# Designing an antibody Fv against a DUF427 domain-containing protein

The target, a DUF427 domain-containing protein from Actinomycetes: MDALRSHRHVRIELDDVLLAETECPVLLFETGLPTRYYIDRTDIDFSHLKPSPTQTICPYKGITSGYWSVEIGERLHPDLAWTYRHPTISVVEIAGMVAFYNEKLDIYVDQALLSRPSTHFG

The starting Fv, numbered sequentially along each chain: VH: QVQLVESGGGVVQPGRSLRLSCAASGFTVSDHDMHWVRQAPGKGLEWVALIDYDGDNKYYADSVKGRFTISRDNSKNTVYLQVNTLRAEDTALYYCARRYRSKLRRRPREDSYWGQGTLVTVSS VL: QSVLTQPPSVSAAPGQMVTISCSGSSSDIEKLWISWYQHLPGTAPKLLIYDNKKRASGIPDRFSGSKSGTSVTLGITGLQTGDEADYYCGTFLYSEKRLVFGGGTKLTVL

The predicted pose of the binder on its target:
Amino acid sequence: MDALRSHRHVRIELDDVLLAETECPVLLFETGLPTRYYIDRTDIDFSHLKPSPTQTICPYKGITSGYWSVEIGERLHPDLAWTYRHPTISVVEIAGMVAFYNEKLDIYVDQALLSRPSTHFG
Amino acid sequence: QVQLVESGGGVVQPGRSLRLSCAASGFTVSDHDMHWVRQAPGKGLEWVALIDYDGDNKYYADSVKGRFTISRDNSKNTVYLQVNTLRAEDTALYYCARRYRSKLRRRPREDSYWGQGTLVTVSS
Amino acid sequence: QSVLTQPPSVSAAPGQMVTISCSGSSSDIEKLWISWYQHLPGTAPKLLIYDNKKRASGIPDRFSGSKSGTSVTLGITGLQTGDEADYYCGTFLYSEKRLVFGGGTKLTVL
């Protein structure tokens, strides 16, 4: 499991609505999972994000300190984003940053749309 | 109020050098990507150089690589373009521009501020 | 890399509507976020449209952007003599870290 600070351009959309855009993501590479793109909160449009009580535990990252659903118009897409305020020391680079499920939204990296991966998260 | 003021242009002979300056007010240059863009007489806009907000990474158009150097002095809130080995085709009005804050890429952060330009004339 | 292509000139009478196209040399223009700039003689260039169709702050709604397939278009309705200017499409290529402009379109209001 490696965290990499990057200068790649990352843009995240759902249903053509911009949710996040950055040139300084942290890329988290985890065995058996797609690369997760952690984004500084200042690069996120929280007007579409609704807090959720969901909490998950990862033995390697720690306990999530927040989850968000995404609301677009009248549709609510549950639990699409998360954060770790206090991750384990091995991944301190992601502290307080927000990641989104690649499986359920559109991620562009350097203007190339990523294929949505198939995982047990959907 | 955001303002960009270019200076340092003039009439010079081919092979000479100039240093162009872009003094910024109303914002901090080290928080943004800063560009130089030029327009030759009767021609369109041509991007010249970029200095990014993070780590002072610098990028140049192929037409100026090896001859031009972009830099900044954060204590003076100023961006520079050192234009060396000038050629007739470098004759242009040189604009300094801020295109989006690299740290904020959302509404109302969508902006593009340009100065009025400084004229470089290369004549033999 | 993709080259942005614009018509060299367009013209229309006051009060009419005009469109200006911007196209790439390949199908990759569908993946680009295009900005439009107005350049009035003797002034600094001014951002009109970003992200293909979003108006910059303070830009009246008679300026519009649209994207259809491989074409991105600036539309101007209710033409005024003060709209006479050069118009540029542009985009930032993030993999190359460079800004690219189209060749520009001179709008004449007759």

All structures and binding outcomes here are computed predictions, not measurements.

## Charged contacts and the heavy-chain loops

Problem: Heavy Asp54 packs against and hydrogen-bonds to target His7, and light Asp51 forms a salt bridge with target Arg11. Is heavy D54E with light D51W likely to harm binding?

Solution: Yes, likely very harmful, so the start remains the working design. The variant has no reliable pose. Tryptophan cannot pair with arginine's charge as aspartate does, though the longer heavy glutamate may share the blame.

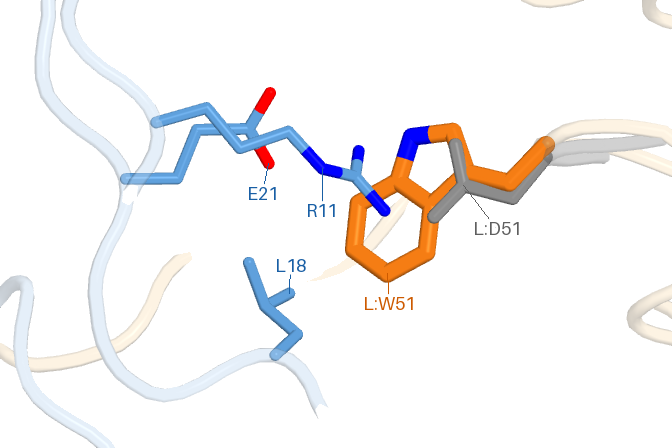
Light D51W, overlaid on the earlier pose near target Arg11, Leu18 and Glu21, with the old side chain gray, the new orange and target residues blue. The close-ups each come from a single predicted structure, whose polar contacts are dashed; some don't hold up in repeat predictions, and the text doesn't count them.

Problem: Heavy Arg109 pairs with target Glu21, and light Asp51 with target Arg11. Judge heavy R109K with light D51G: does predicted binding drop?

Solution: Yes, it drops steeply, and the variant is discarded without a dependable pose. Lysine keeps its charge while glycine loses one. Both failures remove light Asp51, suggesting that its salt bridge matters.

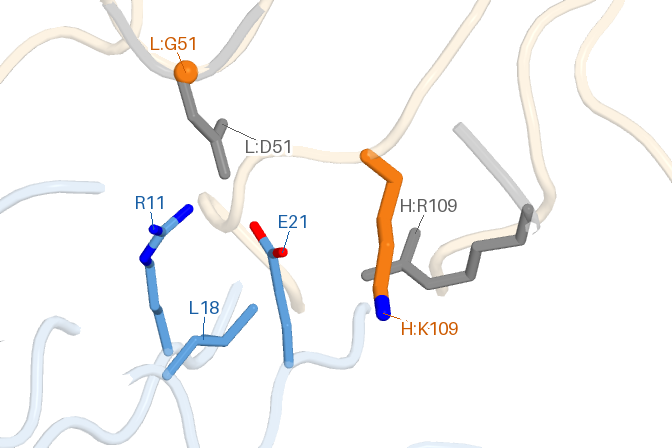
Heavy R109K and light D51G, overlaid on the earlier pose near target Arg11, Leu18 and Glu21.

Problem: In CDR-H3, heavy Lys103 has no stable contact, and heavy Leu104 grazes target Thr42 and Asp43. Do heavy K103R and L104I bring stronger predicted binding?

Solution: No, it roughly matches the working design, which stays. Heavy Arg103 forms a salt bridge with target Asp43, and heavy Ile104 packs against target Leu18, Ala20, Ile44 and Asp45. The chemistry looks suitable, yet these contacts bring no clear gain.

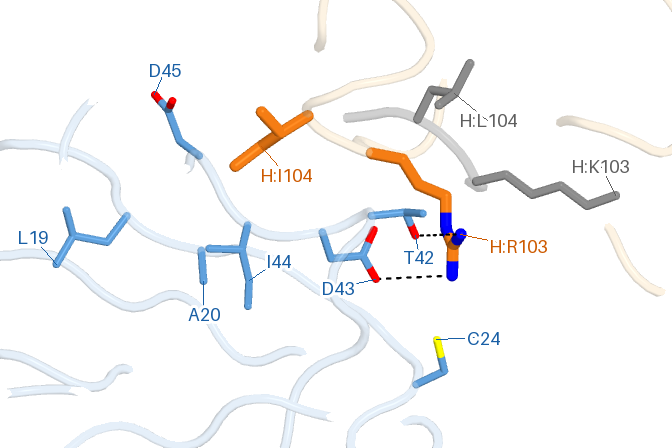
Heavy K103R and L104I near target Ala20, Asp43, Ile44 and Asp45, with the old binder overlaid on the new pose.

Problem: Neither heavy Tyr53 in CDR-H2 nor light Glu30 in CDR-L1 consistently touches the target. Could heavy Y53L with light E30I give a tighter modelled hold?

Solution: Yes, a tighter hold, and this becomes the working design. Neither new residue makes a steady contact, but the pose shifts, so the benefit may be indirect.

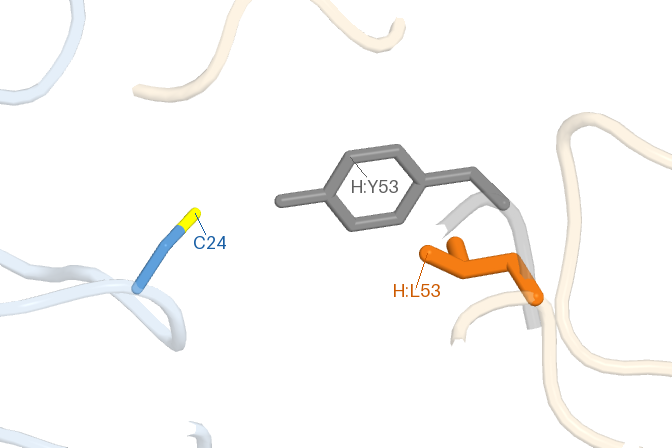
Heavy Y53L near target Cys24.

## The light-chain aromatics and CDR-H3

Problem: Light Trp33 packs against target Arg11, Tyr108 and Gln111, while light Lys54 brushes target Leu18. Are light W33N and K54I likely to harm binding?

Solution: Yes, likely very harmful, and both are dropped. No convincing pose emerges. Asparagine probably cannot replace the broad ring that spans three target residues, although the lysine substitution may contribute.

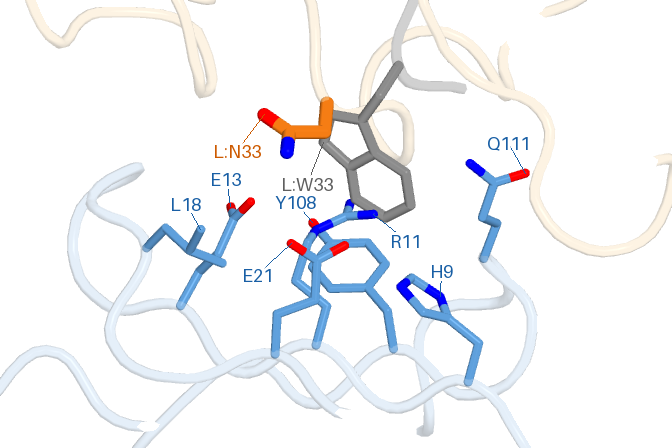
Light W33N near target Arg11, Tyr108 and Gln111.

Problem: Heavy Arg106 now only grazes target Thr42, as light Leu93 does target Gln111. Judge heavy R106M with light L93A: does predicted binding drop?

Solution: Yes, it drops sharply, so the working design stands. The pose becomes uncertain, and such marginal contacts do not explain the loss.

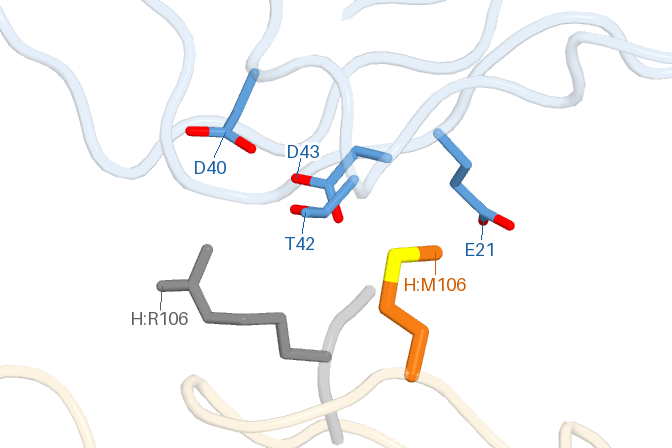
Heavy R106M, overlaid on the earlier pose near target Thr42 and Asp43.

Problem: Heavy Arg101 forms a salt bridge with target Glu23, and heavy Leu104 packs against target Leu18, Ala20, Asp43 and Asp45. Light Tyr94 lies against target His9, Asp110 and Gln111, with a backbone hydrogen bond to the last. Do heavy R101N, heavy L104V and light Y94G strengthen predicted binding?

Solution: No, it weakens greatly, and none is kept. No pose is trustworthy. A charge, some hydrophobic reach and an aromatic ring disappear together, and any could be responsible.

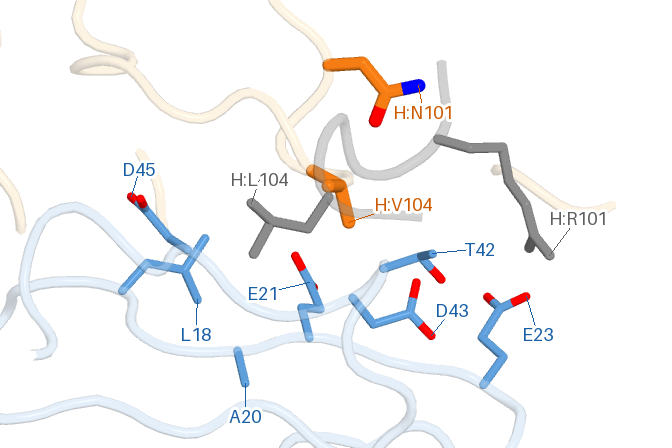
Heavy R101N and L104V near target Leu18, Ala20, Glu23 and Asp43.

Problem: Light Trp33 covers target Arg11, Tyr108 and Gln111, and light Tyr94 covers target His9, Asp110 and Gln111. Could light W33I and Y94W tighten the modelled hold?

Solution: No, the hold is far looser, with no settled pose, and the pair is rejected. Light position 94 stays aromatic, so suspicion falls on light Trp33, whose flat face neither isoleucine nor asparagine reproduces.

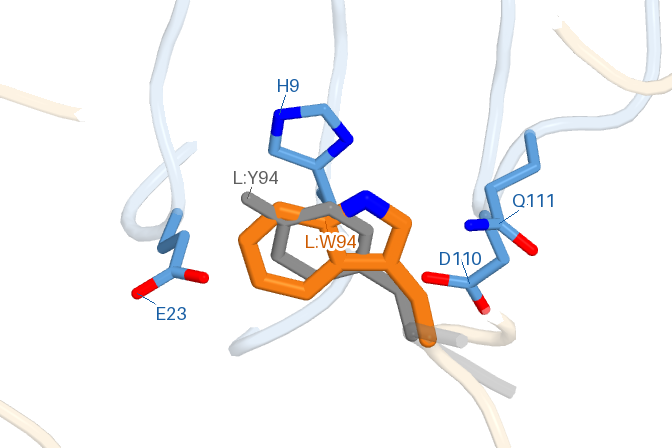
Light Y94W near target His9, Glu23, Asp110 and Gln111.

Problem: Heavy Asp54 rests against target His7, and heavy Arg106 brushes target Thr42. Are heavy D54S and R106A likely to harm binding?

Solution: No, likely neutral, and the working design is unchanged. Neither new residue keeps a steady contact. Elsewhere, light Lys97 gains a salt bridge with target Glu23, and light Asp51 escapes the like charge of target Glu21, while light Tyr94 loses target Asp110. Both replaced side chains seem dispensable here.

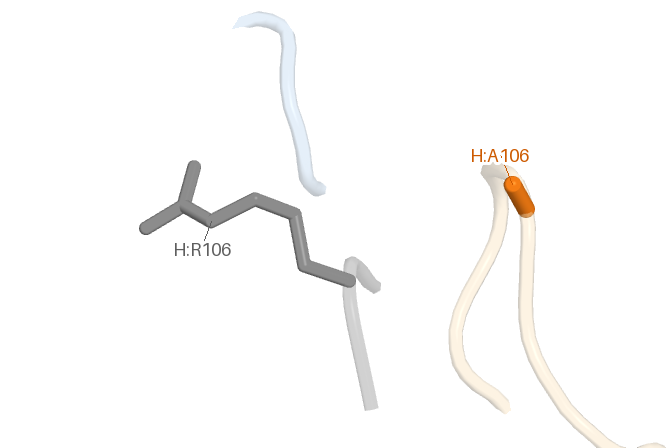
Heavy R106A, with the old binder overlaid on the new pose and no target residue close enough to draw.

## Around target Gln111 and Glu23

Problem: Light Ile29 in CDR-L1 makes no lasting target contact. Judge the light I29N variant: does predicted binding drop?

Solution: No, it climbs substantially, giving a new working design. Light Asn29 lightly touches target Gln111, Ala112 and Leu113. This lone substitution earns the credit, but its contacts are faint for such a gain. Perhaps the polar residue lets the loop settle against the target's backbone.

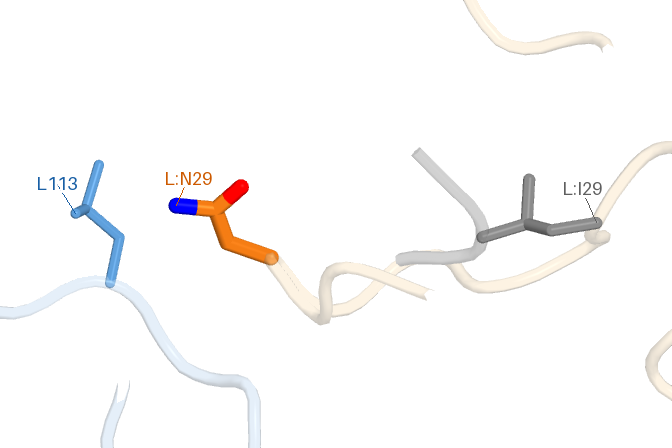
Light I29N near target Leu113, with the old binder overlaid on the new pose.

Problem: Heavy Arg109 now lacks a steady contact, and light Phe92 has a backbone hydrogen bond to target Gln111. Do heavy R109K and light F92L strengthen predicted binding?

Solution: No, it stays about level, so neither is adopted. Heavy Lys109 is equally unengaged, light Leu92 keeps the bond, and light Ser95 gains packing against target Asp110. The bond evidently does not need the ring.

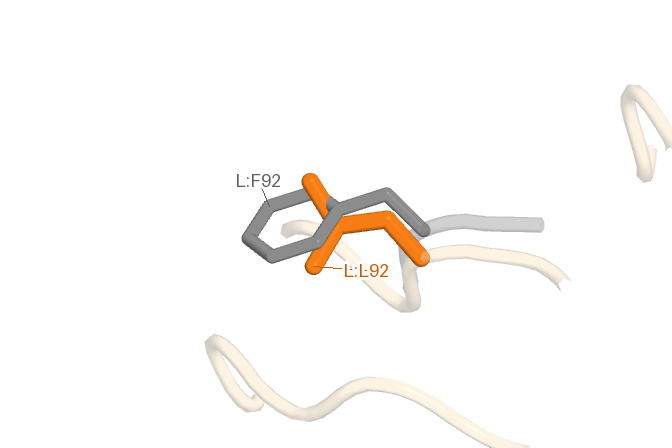
Light F92L, with no target residue close enough to draw.

Problem: Heavy Asp33 in CDR-H1 sits near the like-charged target Glu23. Light Tyr94 packs against target His9, Glu23, Asp110 and Gln111. Could heavy D33R with light Y94W tighten the modelled hold?

Solution: Yes, a tighter hold, and both enter the working design. Heavy Arg33 forms a salt bridge with target Glu23, while light Trp94 keeps tyrosine's contacts. Turning repulsion into attraction is the likeliest reason, though it is not tested alone. Light Asp51 also moves clear of target Glu21. Tryptophan's acceptance here further implicates light W33I in the earlier loss.

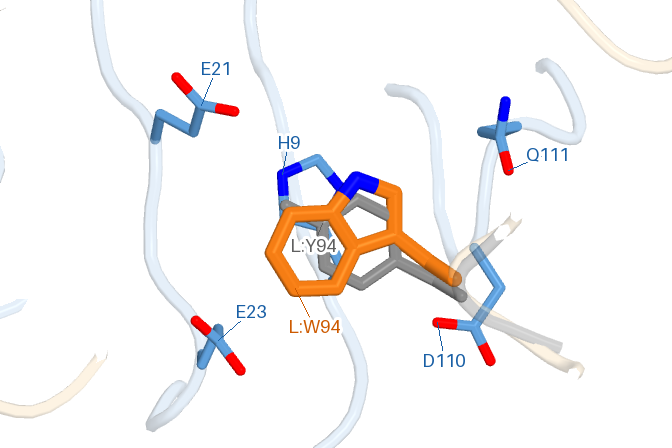
Light Y94W near target His9, Glu23, Asp110 and Gln111.

Problem: Heavy Ser102 has no stable contact, and light Leu32 and Leu93 skim target Gln111. Are heavy S102Q, light L32A and light L93S likely to harm binding?

Solution: No, likely beneficial, and all three join the working design. Their own contacts hardly change, but the pose shifts. Heavy Arg101 pairs with target Glu21, despite nearing the positive target Arg11, and heavy Lys103 packs against target Thr42. Light Trp33 and Phe92 lose their contacts with target Gln111. The smaller light-chain residues may permit this reseating.

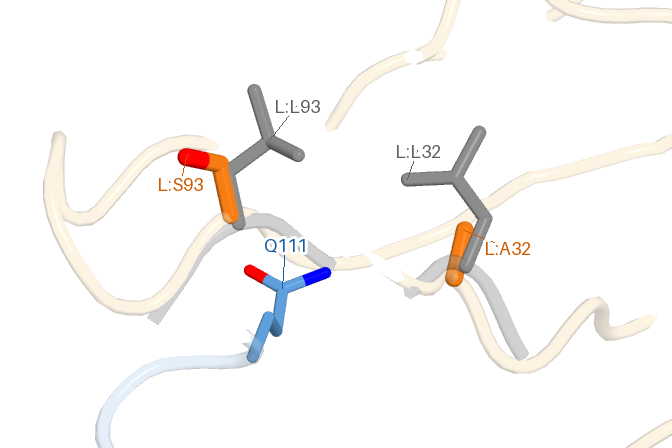
Light L32A and L93S beside target Gln111.

Problem: Heavy Arg101 pairs with target Glu21, heavy Leu104 nestles among target Leu18, Ala20, Glu21 and Asp43 to Asp45, and light Trp94 covers target His9, Glu23, Asp110 and Gln111. Judge heavy R101Y, heavy L104H and light W94Y: does predicted binding drop?

Solution: Yes, it drops heavily, and all are discarded. In a different pose, heavy Tyr101 packs against target Leu18, heavy His104 disengages, and light Tyr94 moves onto target His9 and Glu21 to Glu23. Tyrosine served at light 94 before, so the lost heavy-chain salt bridge and leucine packing are likelier causes.

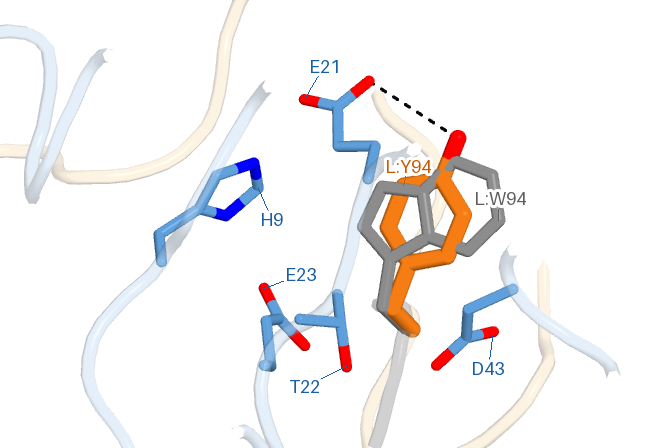
Light W94Y near target His9, Glu21, Thr22 and Glu23, with the old binder overlaid on the new pose.

## What the target wants

The best design, predicted to bind far better than the start, carries heavy D33R, Y53L and S102Q with light I29N, E30I, L32A, L93S and Y94W: VH: QVQLVESGGGVVQPGRSLRLSCAASGFTVSDHRMHWVRQAPGKGLEWVALIDLDGDNKYYADSVKGRFTISRDNSKNTVYLQVNTLRAEDTALYYCARRYRQKLRRRPREDSYWGQGTLVTVSS VL: QSVLTQPPSVSAAPGQMVTISCSGSSSDNIKAWISWYQHLPGTAPKLLIYDNKKRASGIPDRFSGSKSGTSVTLGITGLQTGDEADYYCGTFSWSEKRLVFGGGTKLTVL

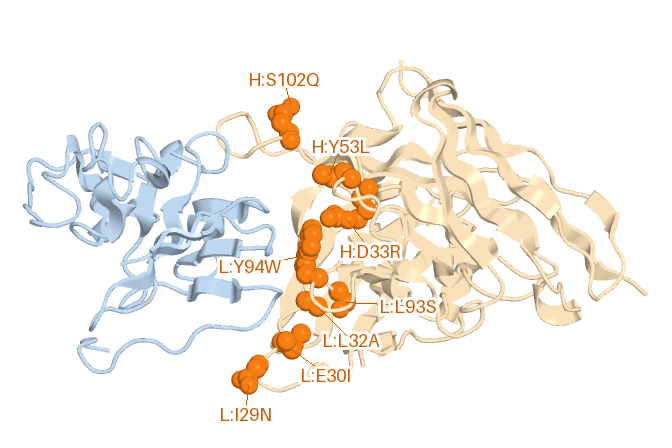
The final complex, with the target pale blue, the binder pale orange and side chains that differ from the start as orange spheres.

The predictions favor complementary charges: heavy Arg33, Arg101 and Lys103 against target Glu23, Glu21 and Asp43, light Lys31 against target Glu13 and Asp16, and light Asp51 against target Arg11.

They also favor tryptophan at light 33 over target Arg11 and Tyr108, a large aromatic at light 94 by target His9 and Gln111, and leucine or isoleucine at heavy 104 by target Leu18 and Ala20. Asparagine suits light 29, whose backbone bonds to that of target Leu113 in the final model. Beside it, light Ile30 packs against target Gln111 and Ala112, while heavy Leu104 and Arg105 add backbone bonds around target Thr42.

The models argue against placing an acid beside target Glu23, or giving up light Asp51, light Trp33, heavy Arg101 or the packing at heavy 104, although each of these is only tested alongside other substitutions.